# A nanobody against a Streptomyces STAS domain-containing protein

The starting design is a nanobody (VHH) that sits across the N-terminal strand and a neighbouring helix of its target, a STAS domain-containing protein from Streptomyces.

Target sequence: MLQLIGRRDDLVIAALEGEVDFSTSERVRAAGELLLADCRCLVLDTASLTFIDSSGITALLTLWHRLHQQQGALVLAIPDAALRQRMRYLGLDNILCVTTTLHDALAQAQVLTTAPRPRLLQGEAGPT

Starting design: QVQLQESGGGLVQAGGSLRLSCAASGNISSILAYGWYRQAPGKERELVASILSVGGTNYADSVKGRFTISRDNAKNTVYLQMNSLKPEDTAVYYCAAAPRVILDGDRVTFTDGTYWGQGTQVTVSS

Predicted starting complex, target first:
Amino acid sequence: MLQLIGRRDDLVIAALEGEVDFSTSERVRAAGELLLADCRCLVLDTASLTFIDSSGITALLTLWHRLHQQQGALVLAIPDAALRQRMRYLGLDNILCVTTTLHDALAQAQVLTTAPRPRLLQGEAGPT
Amino acid sequence: QVQLQESGGGLVQAGGSLRLSCAASGNISSILAYGWYRQAPGKERELVASILSVGGTNYADSVKGRFTISRDNAKNTVYLQMNSLKPEDTAVYYCAAAPRVILDGDRVTFTDGTYWGQGTQVTVSS
Repeated sequence: MLQLIGRRDDLVIAALEGEVDFSTSERVRAAGELLLADCRCLVLDTASLTFIDSSGITALLTLWHRLHQQQGALVLAIPDAALRQRMRYLGLDNILCVTTTLHDALAQAQVLTTAPRPRLLQGEAGPT
Repeated sequence: QVQLQESGGGLVQAGGSLRLSCAASGNISSILAYGWYRQAPGKERELVASILSVGGTNYADSVKGRFTISRDNAKNTVYLQMNSLKPEDTAVYYCAAAPRVILDGDRVTFTDGTYWGQGTQVTVSS
């Protein structure tokens, strides 16, 4: 499940907690979409995440895709080294911004939300 | 500290309308959700409506289509517009403000650390 724990302008901070699997992932996705209406960057703290499977990862990628379509970002704070390695294994660290700590995720999100978006960059995609 | 002041309660005939207000003051920058709870005599307090700082709203099934929660950020005030009122809507209505909420699908849960108003009585006569 998600816990809404902070907001700074268009930066939204939530905790992803417990098990995220085929029985819970749709509820997590739906809860996450409620956070995106006025969101440039969503930061997910995974410190209390106890389990995630392919259904859970798909839910996160759906949220990432929704943010990407509105020129936003998803940043994951993943203190669990095994989960970070699994994200790398799946090539998802090239798509999602992954950090070890919430502090680093917030710093990264601040950079992403304060960067200007000149009209000239509309013809060249920003970093992917 | 957060203080909540409810107003707008009263006596109204069934089918009528009423608008509750909740003025928030104090250290409100940390508040991530507001809600309206109600408690009828002999019943448990129940969440009627909630609004997230990010804009999402949720309603109890018993009030969907009849009640609307909204927020005026300039006034730091949350409203509950109650239309098509029924005798079973009779209760004390409480404003709540939370620095954290749990989201599970469309279900919102206010957690420990929630601030409460004093309540305002709504009475719907038949």

Numbering is sequential along each chain and follows no antibody scheme. In CDR3, V101 and L103 form backbone hydrogen bonds with target L4 and L2, while I102 rests against target M1 and R100 hydrogen-bonds to target Q3. Target R27, on the helix, takes a salt bridge from D104 and a backbone bond from G105. CDR1's L32 lies along the strand, and CDR2's V54 sits among target R7, V12 and L35.

All structures and outcomes here are computed, and none is confirmed by experiment. Each design is compared with the reference, the best design so far.

## S29D and L103V

Together, S29D and L103V are expected to hurt. Valine keeps the backbone bond to target L2 but trades target L35 for L34. Binder position 29 has no steady contact either way, though its new charge may still matter.

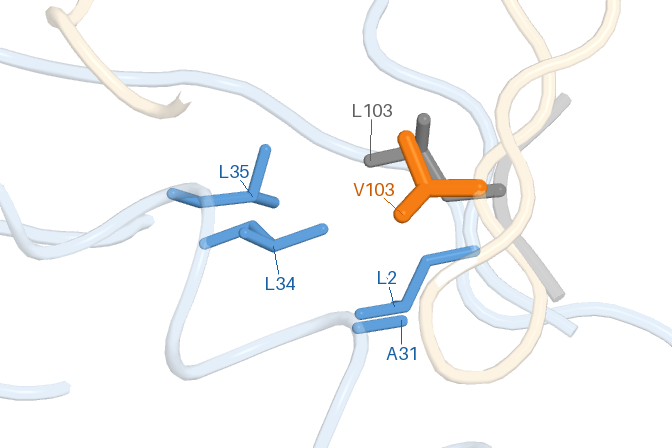
L103V beside target L2, A31, L34 and L35, with the old side chain gray, the new one orange and target residues blue. The close-ups each come from a single predicted structure, whose polar contacts are dashed; some don't hold up in repeat predictions, and the text doesn't count them.

## L52T, L103M and G105K

With L52T, L103M and G105K, predicted affinity decreases sharply. The original residues all border the target helix, where lysine adds bulk and charge near target R27. No reliable pose emerges, so repulsion is only a possibility.

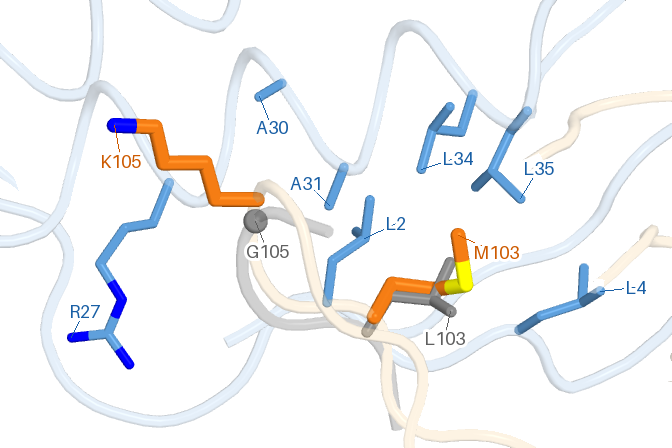
L103M and G105K with target L2, R27, A31 and L35.

## L103I and G105V

The pair L103I and G105V is predicted to be very damaging. Isoleucine keeps its strand bond but exchanges target L35 for L4. V105 only grazes the helix and loses the backbone bond to target R27, suggesting that its branched side chain fits poorly.

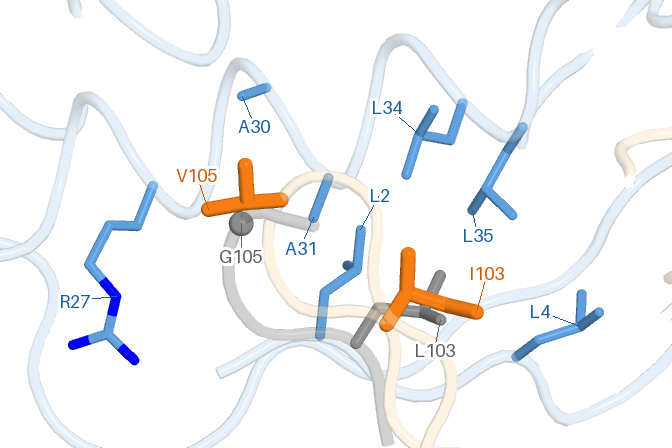
L103I and G105V with target L4, R27, A31 and L35.

## V101W, I102Y and D104E

A design carrying V101W, I102Y and D104E is predicted to bind far worse. Its placement is uncertain. The aromatic rings may crowd the target strand, and the longer acid may misalign the salt bridge to target R27.

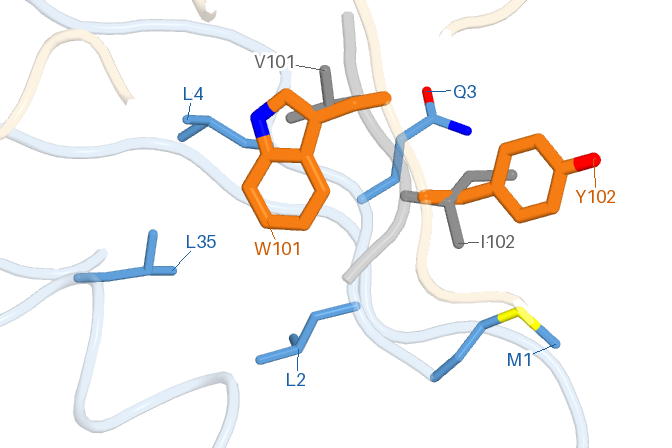
V101W and I102Y overlaid on the reference pose, with target M1 and L4.

## V101R, L103I and G105P

Combining V101R, L103I and G105P is expected to hurt greatly. All the original residues make backbone bonds to the target, and the variant finds no dependable pose. Proline's missing amide hydrogen or arginine's charge beside target L4 could contribute.

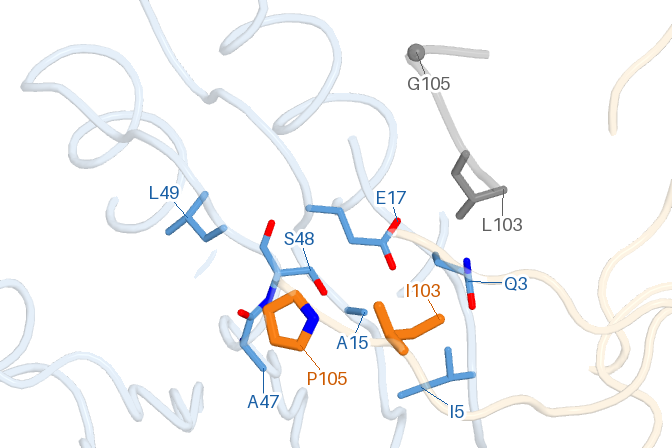
L103I and G105P overlaid on the reference pose, with target Q3, I5 and E17.

## I28T, V54T and D106N

With I28T, V54T and D106N, predicted affinity increases, and this design becomes the reference. Threonine, close to valine in shape, stays against target V12 and L35 and adds a hydrogen bond to the backbone of target L34. T28 has no steady contact and N106 only brushes target A30, so V54T is the likeliest contributor, though it is not isolated.

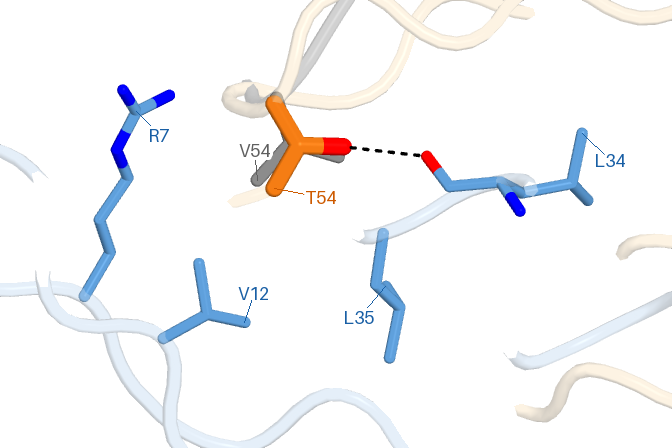
V54T with target R7, V12, L34 and L35.

## S53N and L103V

S53N with L103V is predicted to be advantageous, and both swaps carry forward. N53 preserves the backbone-mediated bond to target R7. V103 keeps its strand bond and target A31 but gives up target L35. Meanwhile, T54 gains target L4 and R7 and moves its hydrogen bond to the backbone of target L35, suggesting a closer CDR2 fit. L103V fares differently alongside S29D, so context appears to matter.

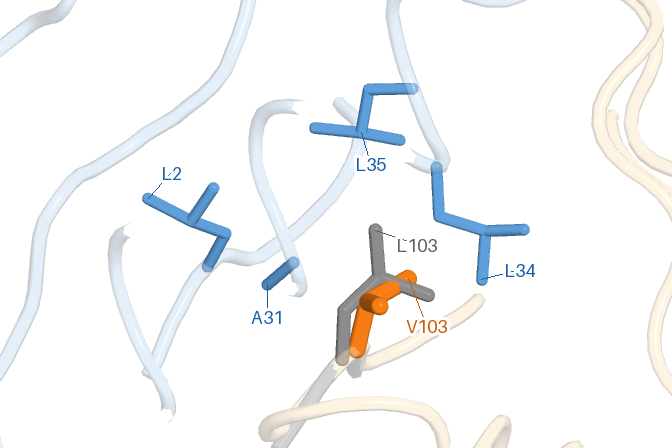
L103V with target L2, A31, L34 and L35.

## G55R and V103L

G55R and V103L together are predicted to be strongly damaging. Arginine leans on target D38 and leucine regains target L35, but T54 loses target R7 and its hydrogen bond returns to target L34. The larger side chains may unseat CDR2.

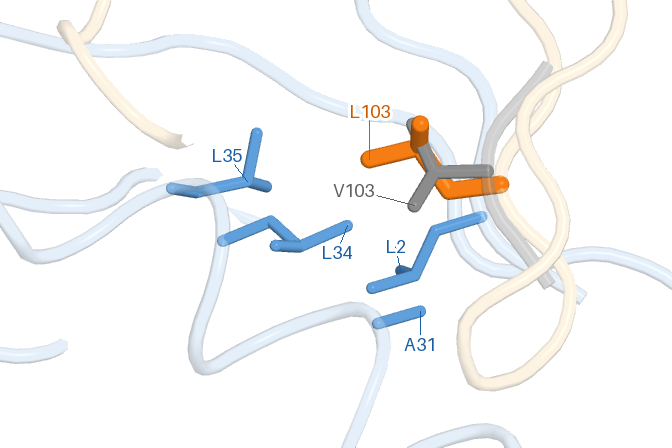
V103L with target L2, A31, L34 and L35.

## N58S and A98G

The design with N58S and A98G is predicted to bind better and becomes the reference. S58 only skims target L34, and position 98 has no steady contact, so direct contacts explain little. V101 regains side-chain contact with target L4 and V103 reaches target L34, perhaps because CDR3 settles differently.

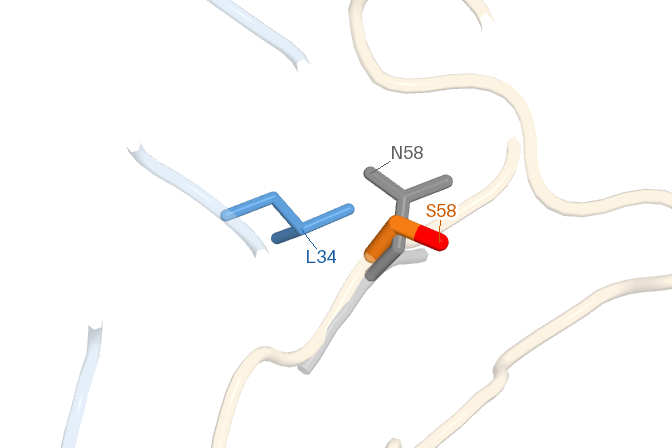
N58S with target L34.

## T54Y, V103Y and V108W

Predicted affinity decreases steeply with T54Y, V103Y and V108W. In the reference, T54 nestles among target L4, R7, V12, L35 and C39, while V103 meets the helix. Aromatic rings probably exceed the available room, though the variant cannot be placed reliably.

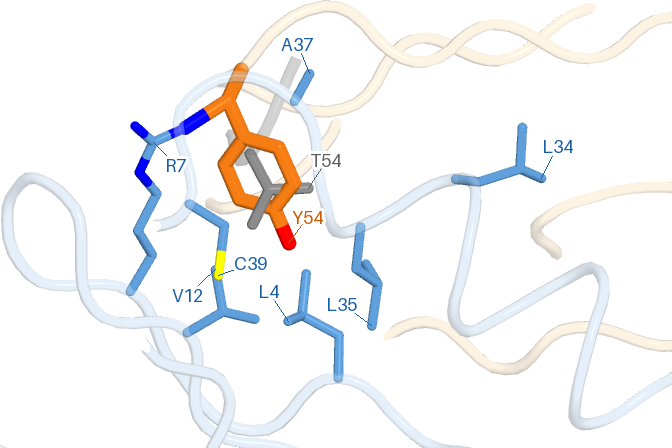
T54Y with target L4, R7, V12, L35 and C39.

## L52W and R100H

L52W plus R100H is expected to hurt badly. The original L52 rests against target L34 and L35, whereas R100 now only brushes target Q3. Crowding by tryptophan is plausible, but there is no trustworthy pose to check.

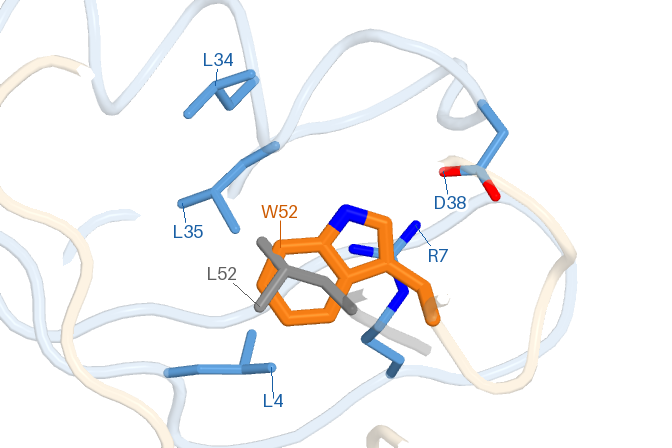
L52W with target L4, L34 and L35.

## T54R and G105S

With T54R and G105S, the nanobody is predicted to bind much worse. Its position is unresolved. Arginine may overfill threonine's largely nonpolar pocket, and serine adds a side chain where glycine bonds to the backbone of target R27 and A31.

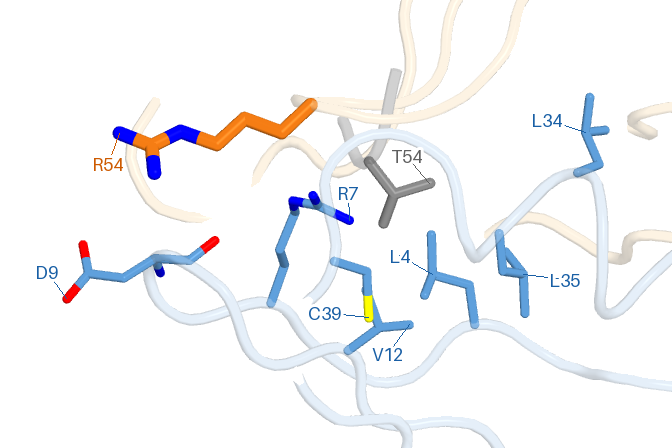
T54R with target R7, V12 and L35.

## G55N and V108D

The swaps G55N and V108D are predicted to be highly damaging. Asparagine gains a hydrogen bond to target D38, but L52 loses target L35 and T54 loses target L4 and R7. D108 also puts a charge near nonpolar target L34. These costs may outweigh the new bond.

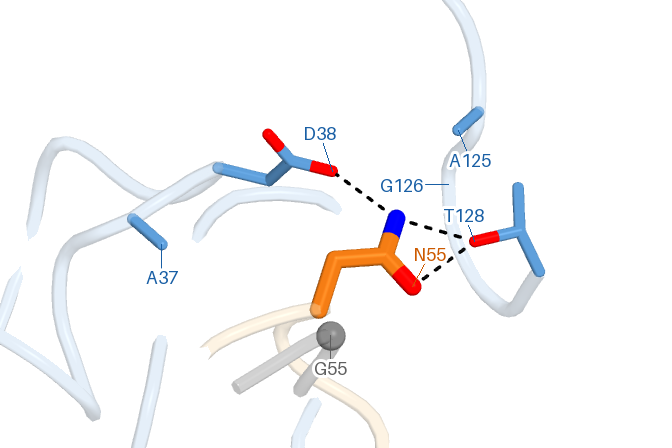
G55N with target A37 and D38.

## T54V and D104W

Predicted affinity decreases greatly with T54V and D104W. V54 loses the hydrogen bonds to target L35 and D38. Tryptophan spreads over target M1, T24, R27 and V28 but cannot form aspartate's salt bridge. Extra surface seems a poor substitute for these polar links.

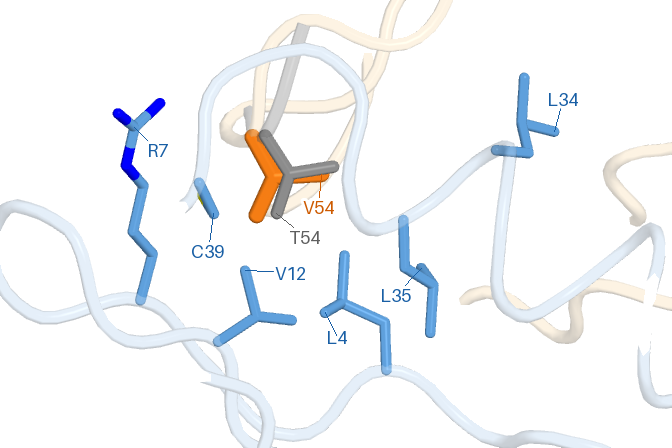
T54V with target R7, V12, L35 and C39.

## I102L and V103T

I102L and V103T are together expected to hurt. Both positions keep their contacts, while leucine adds target Q3 and threonine adds a hydrogen bond to the backbone of target L2. The contacts do not explain the decline.

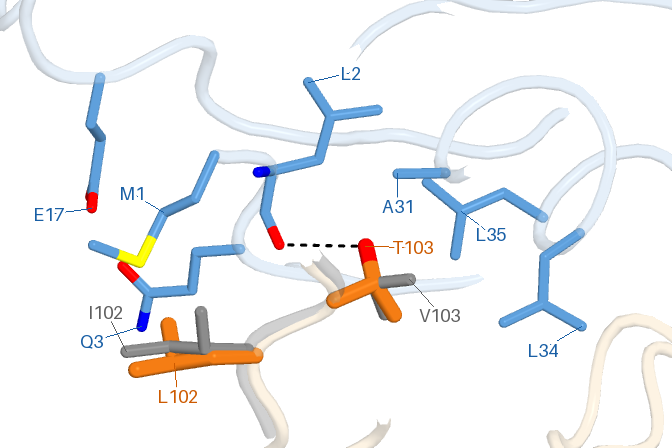
I102L and V103T with target M1, L2, Q3 and A31.

## L32V, R100K and G105L

The combination of L32V, R100K and G105L is predicted to bind far worse. The shorter V32 loses target I5, and K100 stays peripheral. L105 keeps its backbone bonds and leans on target R27, while neighbouring D104 loses target M1. Reduced coverage of the strand may contribute.

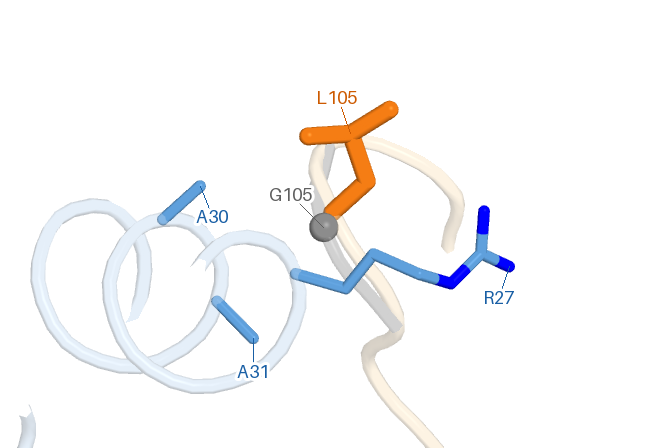
G105L with target R27, A30 and A31.

## R100T and V101Y

R100T with V101Y is predicted to be very damaging. Threonine gains hydrogen bonds to target Q3 and L4, and tyrosine reaches target L35. However, binder L32, L52 and T54 lose target I5, L35 and L4, respectively, suggesting that the ring displaces its neighbours.

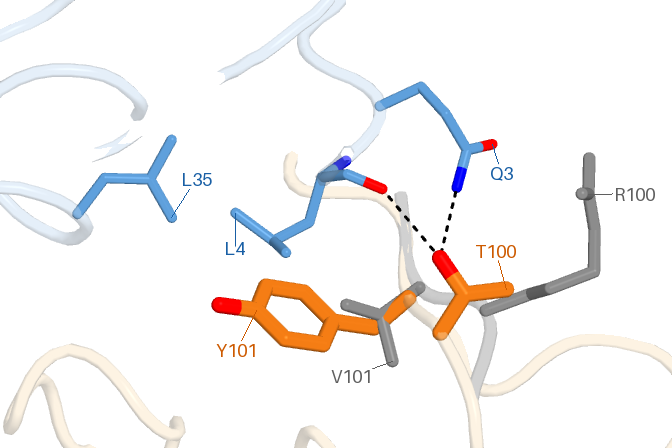
R100T and V101Y with target Q3, L4 and L35.

## L32F, D104R and G105A

L32F, D104R and G105A are jointly expected to hurt severely. No convincing pose results. Reversing the charge that faces target R27 probably causes repulsion, and the other swaps add bulk against the strand and helix.

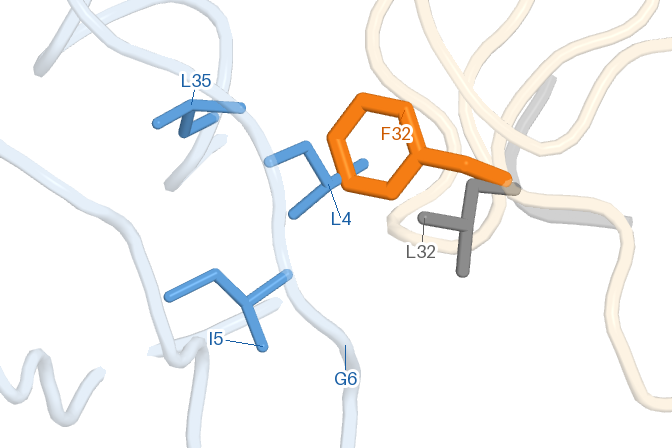
L32F overlaid on the reference pose, with target L4, I5 and G6.

## I28T, S53N, V54T, N58S, A98G, L103V and D106N

The best design carries these swaps and is predicted to bind far better than the start, with a confidently modelled interface.

Final sequence: QVQLQESGGGLVQAGGSLRLSCAASGNTSSILAYGWYRQAPGKERELVASILNTGGTSYADSVKGRFTISRDNAKNTVYLQMNSLKPEDTAVYYCAAGPRVIVDGNRVTFTDGTYWGQGTQVTVSS

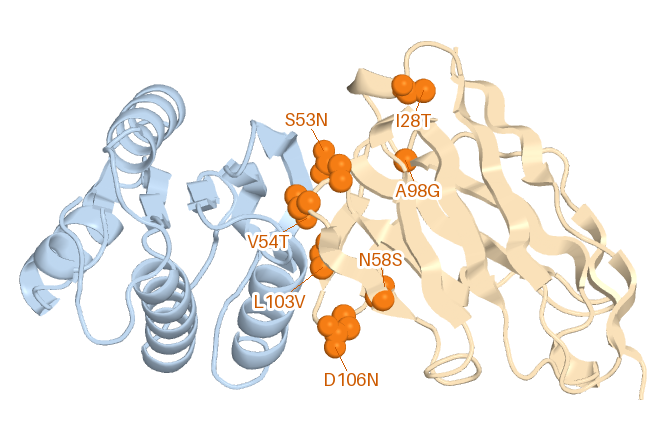
The final complex, with the target pale blue, the binder pale orange and side chains that differ from the start as orange spheres.

## What this target wants

The predictions favor a CDR3 that pairs its backbone with target L2 and L4 through aliphatic V101, I102 and V103. They also favor aspartate at 104, opposite target R27, and glycine at 105, against the helix. In CDR2, threonine at 54 appears to suit a nonpolar pocket edged by backbone hydrogen-bond partners. Leucines at binder positions 32 and 52 cover the strand and helix.

The predictions argue against aromatic or long charged side chains at these positions, and against replacing G55 or G105. Added contacts are a poor guide when existing ones are lost elsewhere. Because every design combines swaps, these preferences for individual positions remain inferences.